The target is pseudouridine synthase from Myxococcota.

Target sequence: MKTSHVVPAELGGKSLDAVVRALFEVSWGKARGYIETGKIEADGEVVTVVERRVRAGVTVSLDLAARRPRPDELEKERIVFVDAHVVVVNKPAGISTVPYDDTETGTLDERVRAALQRSGRERGQRPPLGVVHRIDKETTGLVVFTRSWLAKQSLASQFRVHSVHRLYRAMVHGVMTSRSLTSHLVEDRGDGLRGSIERMKGNRPRLEAGQRAVTHVDVDERLSGGAAAKEGATLVTCRLETGRTHQIRVHLSEVGHPLIGERVYCREYSGERIPAPRLMLHAAELGFLHPKTEEPMKFTVPVPADFAETLARLRAKAP

Starting minibinder sequence: SPDFNLLKQTTYEGYDIMIWDLNDKFAELFVYDKDGDASTYPVPNDPDLFDKSIKESVEEYRK

Predicted starting complex, target first:
């Protein structure tokens, strides 16, 4: 059975071993042993680094039945589909899809290559793995990589023309209504953050300087918000026509409903911040045409445990 | 935001080569041989360096 706690303010910024010791009331030796043998999750991901600093609001879980993971190994169940042309994976939180620079390691693409090599016969060769899209480091869910020349050309085109199906589950601050959000995104709205040209107050660039972005938001459930959220919360489904960097995060923040767990696109939000282990955003569905057969493909993965636990907390009435 | 555009497509010493935009630091170089096998390499996202990157990636592929 998995036992979970949200890190309280007094434990914020402490090392993971200290947090585990305090939350689960175990000895230092047991806390470190649990971490090092893969029994501890933070933000829904197994963490084996005892000195990892942990912020308040992170969910820390103990599962005594969990097996020790190998370093940088992708669990087999995270590969959702694989054939000669594509591989579809369920990305955990806390790792990038691809490296940002030559110093970043342990990214999703590297882990998928390693998993494919374990089943391959071609030692000393890097398996072909093409990138056609990515999701944010703290976002979970579906990502597709290409494994052939044909697939790279086909899927790159499908993403470019916005013909792919992408559906996210998300939790936002406040009571939101269903709506479509259309704007033109730029990398710097004036404070170093991405934003919509349409929302800028002065020195507004022309719309063609931005990238068109469309997010359709459907409300799934109004949440009570628990004791910490007087303004309530909303469970939503976001359907993307386009997939611009940080698009959902920017769009929801700009309409006064930043994602729960948001740490960047929340500067203008004046309501009470709901604690969460990470950004409550999950890429739940991905669909495309198979690059060779042209058959429609659609993949669905359930929300991860940290999302489900946060949702359950926000459904509960305030004491 | 990058659209993962094709930056270059060519042949080099019998290999088919594609270079795709990945981010502001990296491009993705794809080497495809005549037998249908392939590999990919992260390379600098600098068009002035693409010819060097092609040569180095093909040399690595041959190992």
């Amino acid at each position: 059975m998995k036992t979970s706690h949200v890190v309280p303010a007094e434990l914020g910024g402490k090392s993971l071993d200290a947090v585990v010791r305090a939350l689960f009331e175990v000895s230092w030796g047991k806390a470190r042993g649990y971490i090092e043998t893969g029994k501890i999750e933070a933000d829904g991901e197994v963490v084996t680094v005892v000195e990892r600093r942990v912020r308040a609001g992170v969910t820390v879980s103990l599962d005594l039945a969990a097996r020790r993971p190998r370093p940088d190994e992708l669990e087999k169940e995270r590969i959702v589909f694989v054939d000669a042309h594509v591989v579809v994976v369920n990305k955990p939180a806390g790792i990038s899809t691809v490296p940002y620079d030559d110093t970043e390691t342990g990214t999703l693409d590297e882990r998928v290559r390693a998993a494919l090599q374990r089943s391959g016969r071609e030692r000393g060769q890097r398996p072909p793995l093409g990138v056609v899209h990515r999701i944010d480091k703290e976002t979970t869910g579906l990502v597709v990589f290409t494994r052939s020349w044909l697939a790279k050309q086909s899927l790159a085109s499908q993403f470019r023309v916005h013909s792919v199906h992408r559906l996210y589950r998300a939790m936002v601050h406040g009571v939101m209504t269903s709506r479509s959000l259309t704007s033109h995104l730029v990398e710097d709205r004036g404070d170093g953050l991405r934003g919509s040209i349409e929302r800028m107050k002065g020195n507004r660039p022309r719309l063609e300087a931005g990238q068109r972005a469309v997010t359709h938001v459907d409300v799934d459930e109004r949440l009570s918000g628990g004791a910490a959220a007087k303004e309530g919360a909303t469970l939503v489904t976001c359907r993307l026509e386009t997939g611009r960097t940080h698009q959902i995060r920017v769009h929801l923040s700009e309409v006064g409903h930043p994602l729960i767990g948001e740490r960047v696109y929340c500067r203008e939000y004046s309501g009470e911040r709901i604690p969460a282990p990470r950004l409550m955003l999950h890429a739940a569905e991905l669909g495309f045409l198979h690059p060779k057969t042209e058959e429609p493909m659609k993949f669905t993965v359930p929300v991860p445990a940290d999302f489900a636990e946060t949702l359950a907390r926000l459904r509960a009435k305030a004491p | 935001s990058p659209d993962f555009n094709l930056l270059k497509q060519t042949t080099y010493e019998g290999y088919d080569i594609m270079i795709w935009d990945l981010n502001d630091k990296f491009a993705e170089l794809f080497v495809y041989d005549k037998d249908g096998d392939a590999s990919t390499y992260p390379v600098p996202n600098d068009p002035d360096l693409f010819d060097k990157s092609i040569k180095e990636s093909v040399e690595e592929y041959r190992k």

All structures and binding effects described here are computed predictions, and none has been measured in an experiment.

## Round 1: Position 28

What happens with E28→F, which puts an aromatic ring in place of an acid on the binder's third strand?

Result: The variant is a poorer predicted binder, so the starting design remains the current lead. Neither can be placed reliably on the target, which leaves no contacts to explain the difference.

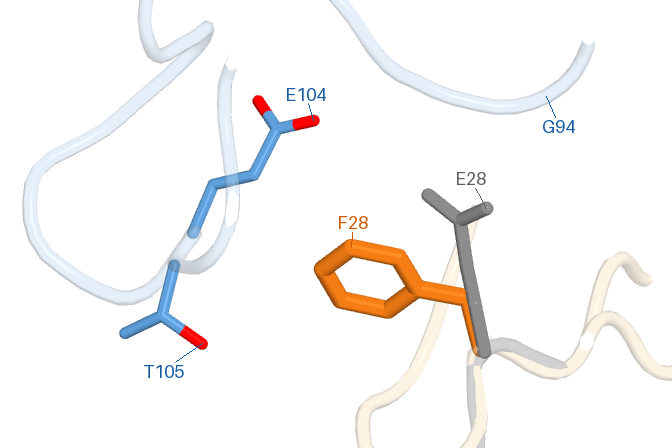
E28→F near target G94, E104 and T105, with the old binder laid onto the new pose, the old side chain in gray, the new one in orange and target residues in blue. Each close-up shows one of several predicted models, with close polar atoms joined by dashes; a bond that most other predictions lack is treated as absent in the text.

## Round 2: Positions 40 and 41

How does the binder respond to T40→Y + Y41→E, which shifts a tyrosine along its fourth strand and adds an acid?

Result: The pair is predicted to weaken binding and is dropped. The binding geometry is still uncertain, and the effects of the two swaps cannot be separated.

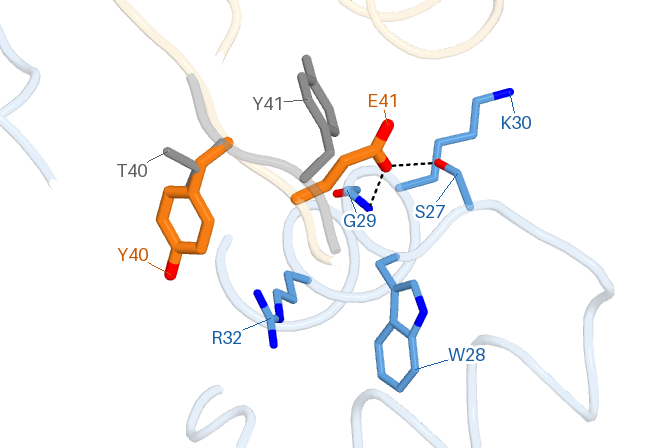
T40→Y + Y41→E near target W28, K30 and R32, with the old binder laid onto the new pose.

## Round 3: Position 38

What follows from A38→G, which removes a methyl group from the binder's fourth strand?

Result: This swap is predicted to strengthen binding greatly, and the variant becomes the current lead. The binder now adopts a well-defined position, with its G38 just grazing target R126 and P128. Glycine offers little contact itself, so it may help by making room for this target loop or by letting the strand adjust to it.

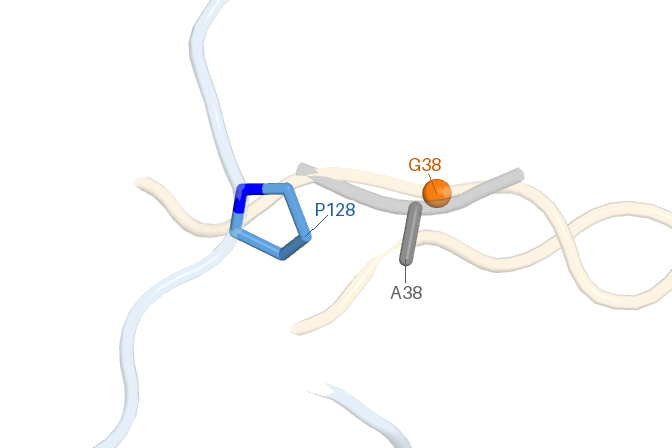
A38→G beside target P128.

## Round 4: Position 22

What does L22→D do by exchanging a hydrophobic side chain for an acid on the binder's second strand?

Result: It is expected to reduce affinity sharply, so L22 stays. The leucine rests against target V98 and V131, whereas the aspartate variant has no dependable placement. A charged group probably suits these valines poorly, since it would give up water without gaining a polar partner.

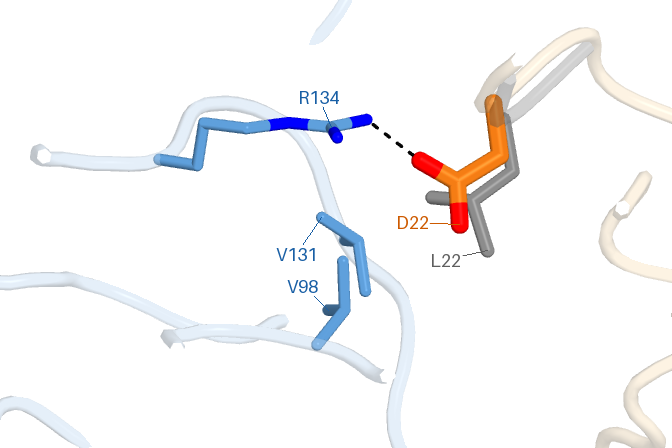
L22→D with target V98, V131 and R134.

## Round 5: Position 3

Does D3→E, which lengthens an acidic side chain in a binder loop, make a difference?

Result: Predicted binding is essentially unchanged, and the current lead keeps D3. The aspartate only brushes target Q211, while the glutamate forms a salt bridge with target R244. The new pairing brings no evident benefit, perhaps because water competes for both charges.

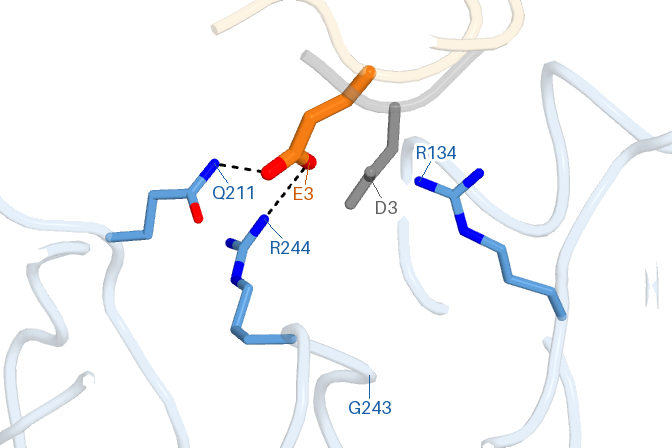
D3→E with target R134, Q211 and R244.

## Round 6: Positions 26 and 30

What is the effect of F26→L + F30→W, shrinking one side chain and enlarging another on the binder's third strand?

Result: The variant is a better predicted binder, and both swaps are carried forward. Binder L26 keeps the phenylalanine's contacts with target P99 and D101 but lets go of D102. Binder W30 still meets target G130, W149 and K152, and its larger ring also reaches P128 and S148.

Elsewhere, packing is lost between binder E28 and target V131, and between binder Y32 and target S148. The tryptophan's wider coverage may outweigh these losses, though this round alone cannot credit either swap.

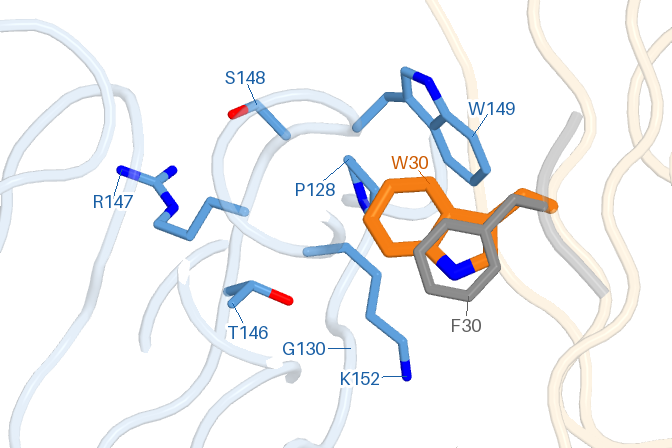
F30→W among target P128, G130, S148, W149 and K152.

## Round 7: Position 32

How does Y32→R fare, replacing an aromatic ring with a positive charge on the binder's third strand?

Result: The swap is expected to enhance affinity and joins the current lead. Tyrosine and arginine both lie against target W149, so the contacts do not explain the gain. One possibility is a cation–π attraction between the arginine and the tryptophan ring.

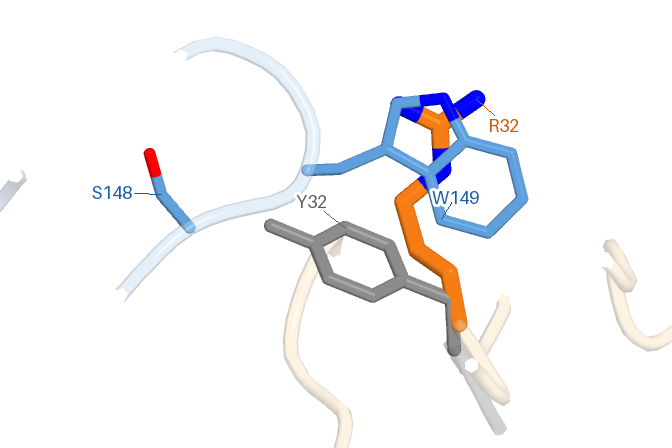
Y32→R beside target S148 and W149.

## Round 8: Positions 26 and 28

What comes of L26→A + E28→K, which trims one side chain and reverses a charge on the binder's third strand?

Result: This is a far poorer predicted binder, and neither swap is kept. In the current lead, L26 sits against target P99 and D101. Binder E28 touches target G130, hydrogen-bonds to the V131 backbone and forms a salt bridge with K152.

The variant cannot be positioned with confidence. Its lysine may be repelled by target K152, and its alanine may be too short to reach the target loop; either or both could be responsible.

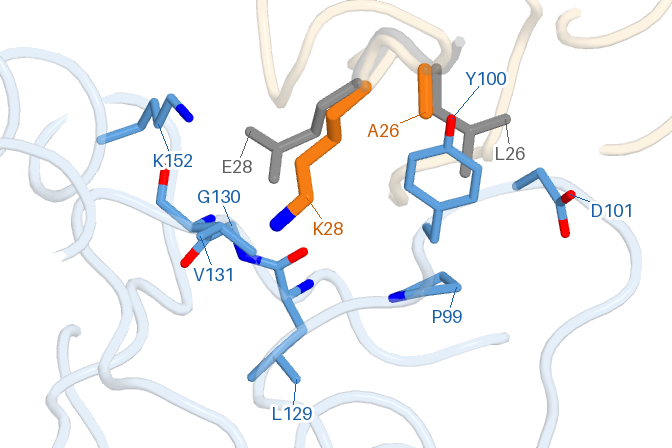
L26→A + E28→K near target P99, D101, V131 and K152, with the variant laid onto the earlier design's pose.

## Round 9: Positions 32 and 40

What happens when R32→E + T40→I reverses a charge on the binder's third strand and removes a hydroxyl from its fourth?

Result: Together they are predicted to weaken binding substantially, and the current lead stands. Binder E32 still contacts target W149, as the arginine does. Binder I40 preserves the backbone hydrogen bond to target R126 and the contact with P128. It loses the threonine's hydrogen bonds to target R113 and the L129 backbone, along with its packing against L129.

The missing hydroxyl is a plausible cause, but an acid may also suit the face of target W149 poorly, and neither swap is tried alone.

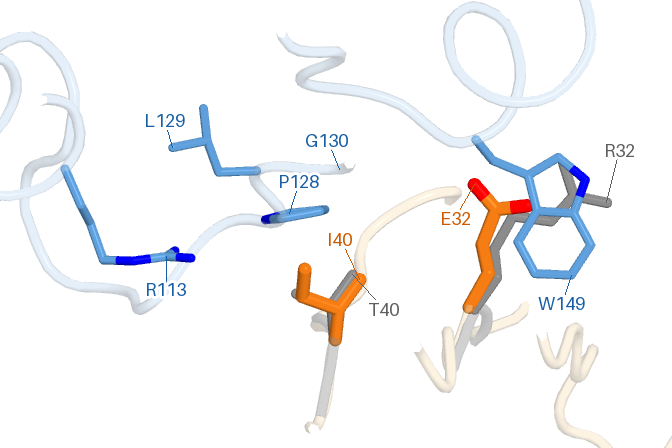
R32→E + T40→I near target R113, P128, L129 and W149, with the old binder laid onto the new pose.

## Round 10: Position 30

What does W30→F show by restoring the starting residue on the binder's third strand while L26 and R32 remain?

Result: The reversal is expected to reduce affinity, so W30 is retained. Phenylalanine holds on to target G130, W149 and K152 but no longer reaches P128, R147 or S148. Binder W20 also loses touch with target Q153, although binder E28 regains its packing against target V131.

This single swap isolates a benefit from the tryptophan, probably because its larger ring spans more of the target surface.

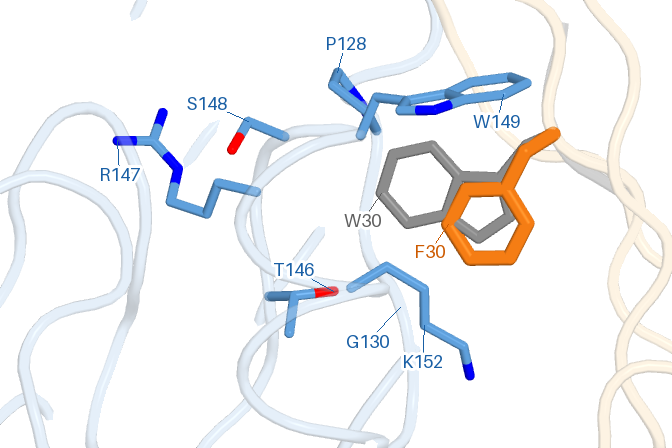
W30→F among target P128, G130, R147, S148, W149 and K152.

## Round 11: Position 4

How much does F4→G matter, given that it strips an entire side chain from a binder loop?

Result: Predicted affinity stays about level, and the current lead keeps F4. The ring lies along target V131, V132, H133 and R134, while glycine makes no lasting contact. A new backbone hydrogen bond between binder L22 and target R134 may compensate, or the ring may contribute less than its contacts suggest.

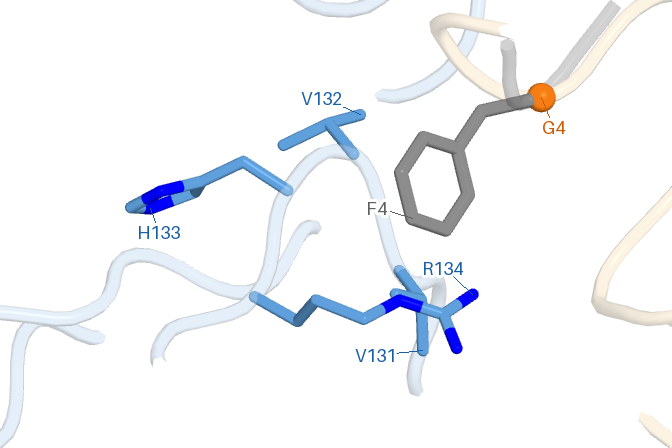
F4→G beside target V131, V132, H133 and R134.

## Round 12: Position 28

What is the outcome of E28→Y, which trades the acid on the binder's third strand for a neutral ring bearing a hydroxyl?

Result: The variant is a much poorer predicted binder, and E28 stays. Tyrosine hydrogen-bonds to target D109 and leans on V131. However, it gives up the glutamate's salt bridge with target K152, hydrogen bond to the V131 backbone and contact with G130. Binder W20 also parts from target Q153.

The site appears to favor a carboxylate that can both accept a hydrogen bond and pair with lysine. That reading also fits the phenylalanine and lysine variants at this position.

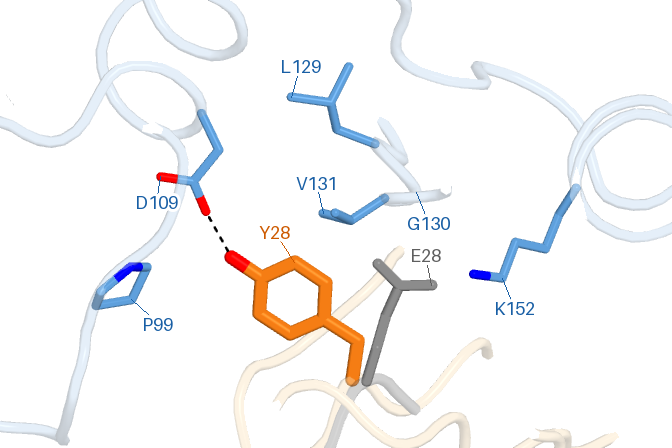
E28→Y with target D109, G130, V131 and K152.

## Round 13: Positions 30 and 32

How does the binder fare with W30→N + R32→V, which places two smaller side chains on its third strand?

Result: The pair is expected to reduce affinity greatly and is set aside. In the current lead, W30 spans target P128, G130, R147, S148, W149 and K152, and R32 adds to the coverage of W149. The variant has no reliable binding geometry. The shorter side chains probably cannot cover this surface, though each swap's share is unknown.

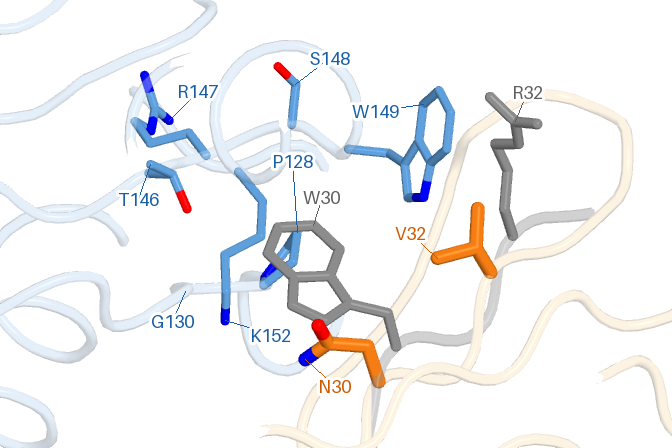
W30→N + R32→V near target P128, G130, S148, W149 and K152.

## Round 14: Positions 5 and 25

What changes with N5→Y + K25→L, which makes two binder loop positions more hydrophobic?

Result: Predicted binding is about the same, and neither swap is adopted. Binder N5 only skims target R160, and Y5 finds no consistent partner. Binder L25 rests against target Y100 and D101 just as the lysine does, suggesting that this contact may depend more on the carbon chain than on the charge.

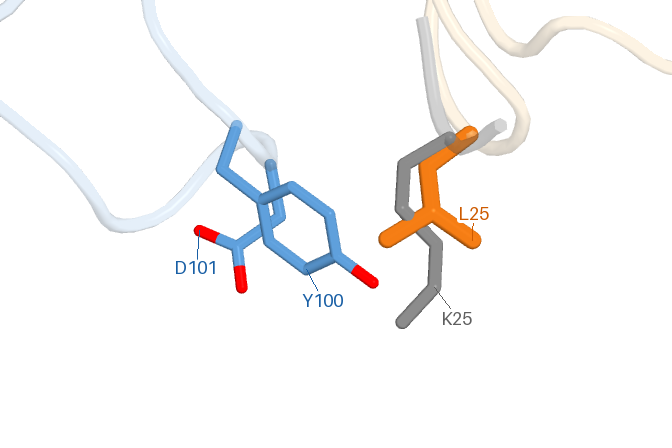
K25→L beside target Y100 and D101.

## What the predictions favor

The best design overall carries F26→L + F30→W + Y32→R + A38→G. It is a far better predicted binder than the start, with a confidently modelled interface.

Final sequence: SPDFNLLKQTTYEGYDIMIWDLNDKLAELWVRDKDGDGSTYPVPNDPDLFDKSIKESVEEYRK

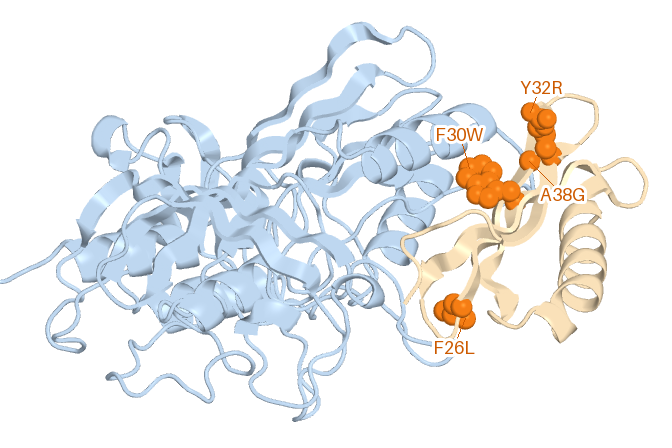
The whole final complex, with the target in pale blue, the binder in pale orange and side chains that differ from the start as orange spheres.

The predictions favor a binder that lays its strands across the target loops at V98–D101 and R126–V131 and the helix bearing W149 and K152. On the binder's second strand, they prefer hydrophobic L22 against the target's valines. Binder M18 and W20 also meet the helix, though neither is varied here.

On the binder's third strand, they favor an acid at 28 for target K152 and the V131 backbone, a broad tryptophan ring at 30, and arginine at 32 beside target W149. On the fourth, they favor glycine at 38 and probably a hydroxyl at 40, where threonine hydrogen-bonds to target R113 and the L129 backbone.

Binder loop positions 3, 4, 5 and 25 tolerate the swaps tried, while position 26 is never changed alone. For predicted affinity, the changes to avoid in the binder are an acid at 22, an aromatic ring or probably a positive charge at 28, a smaller side chain at 30, and even a methyl group at 38.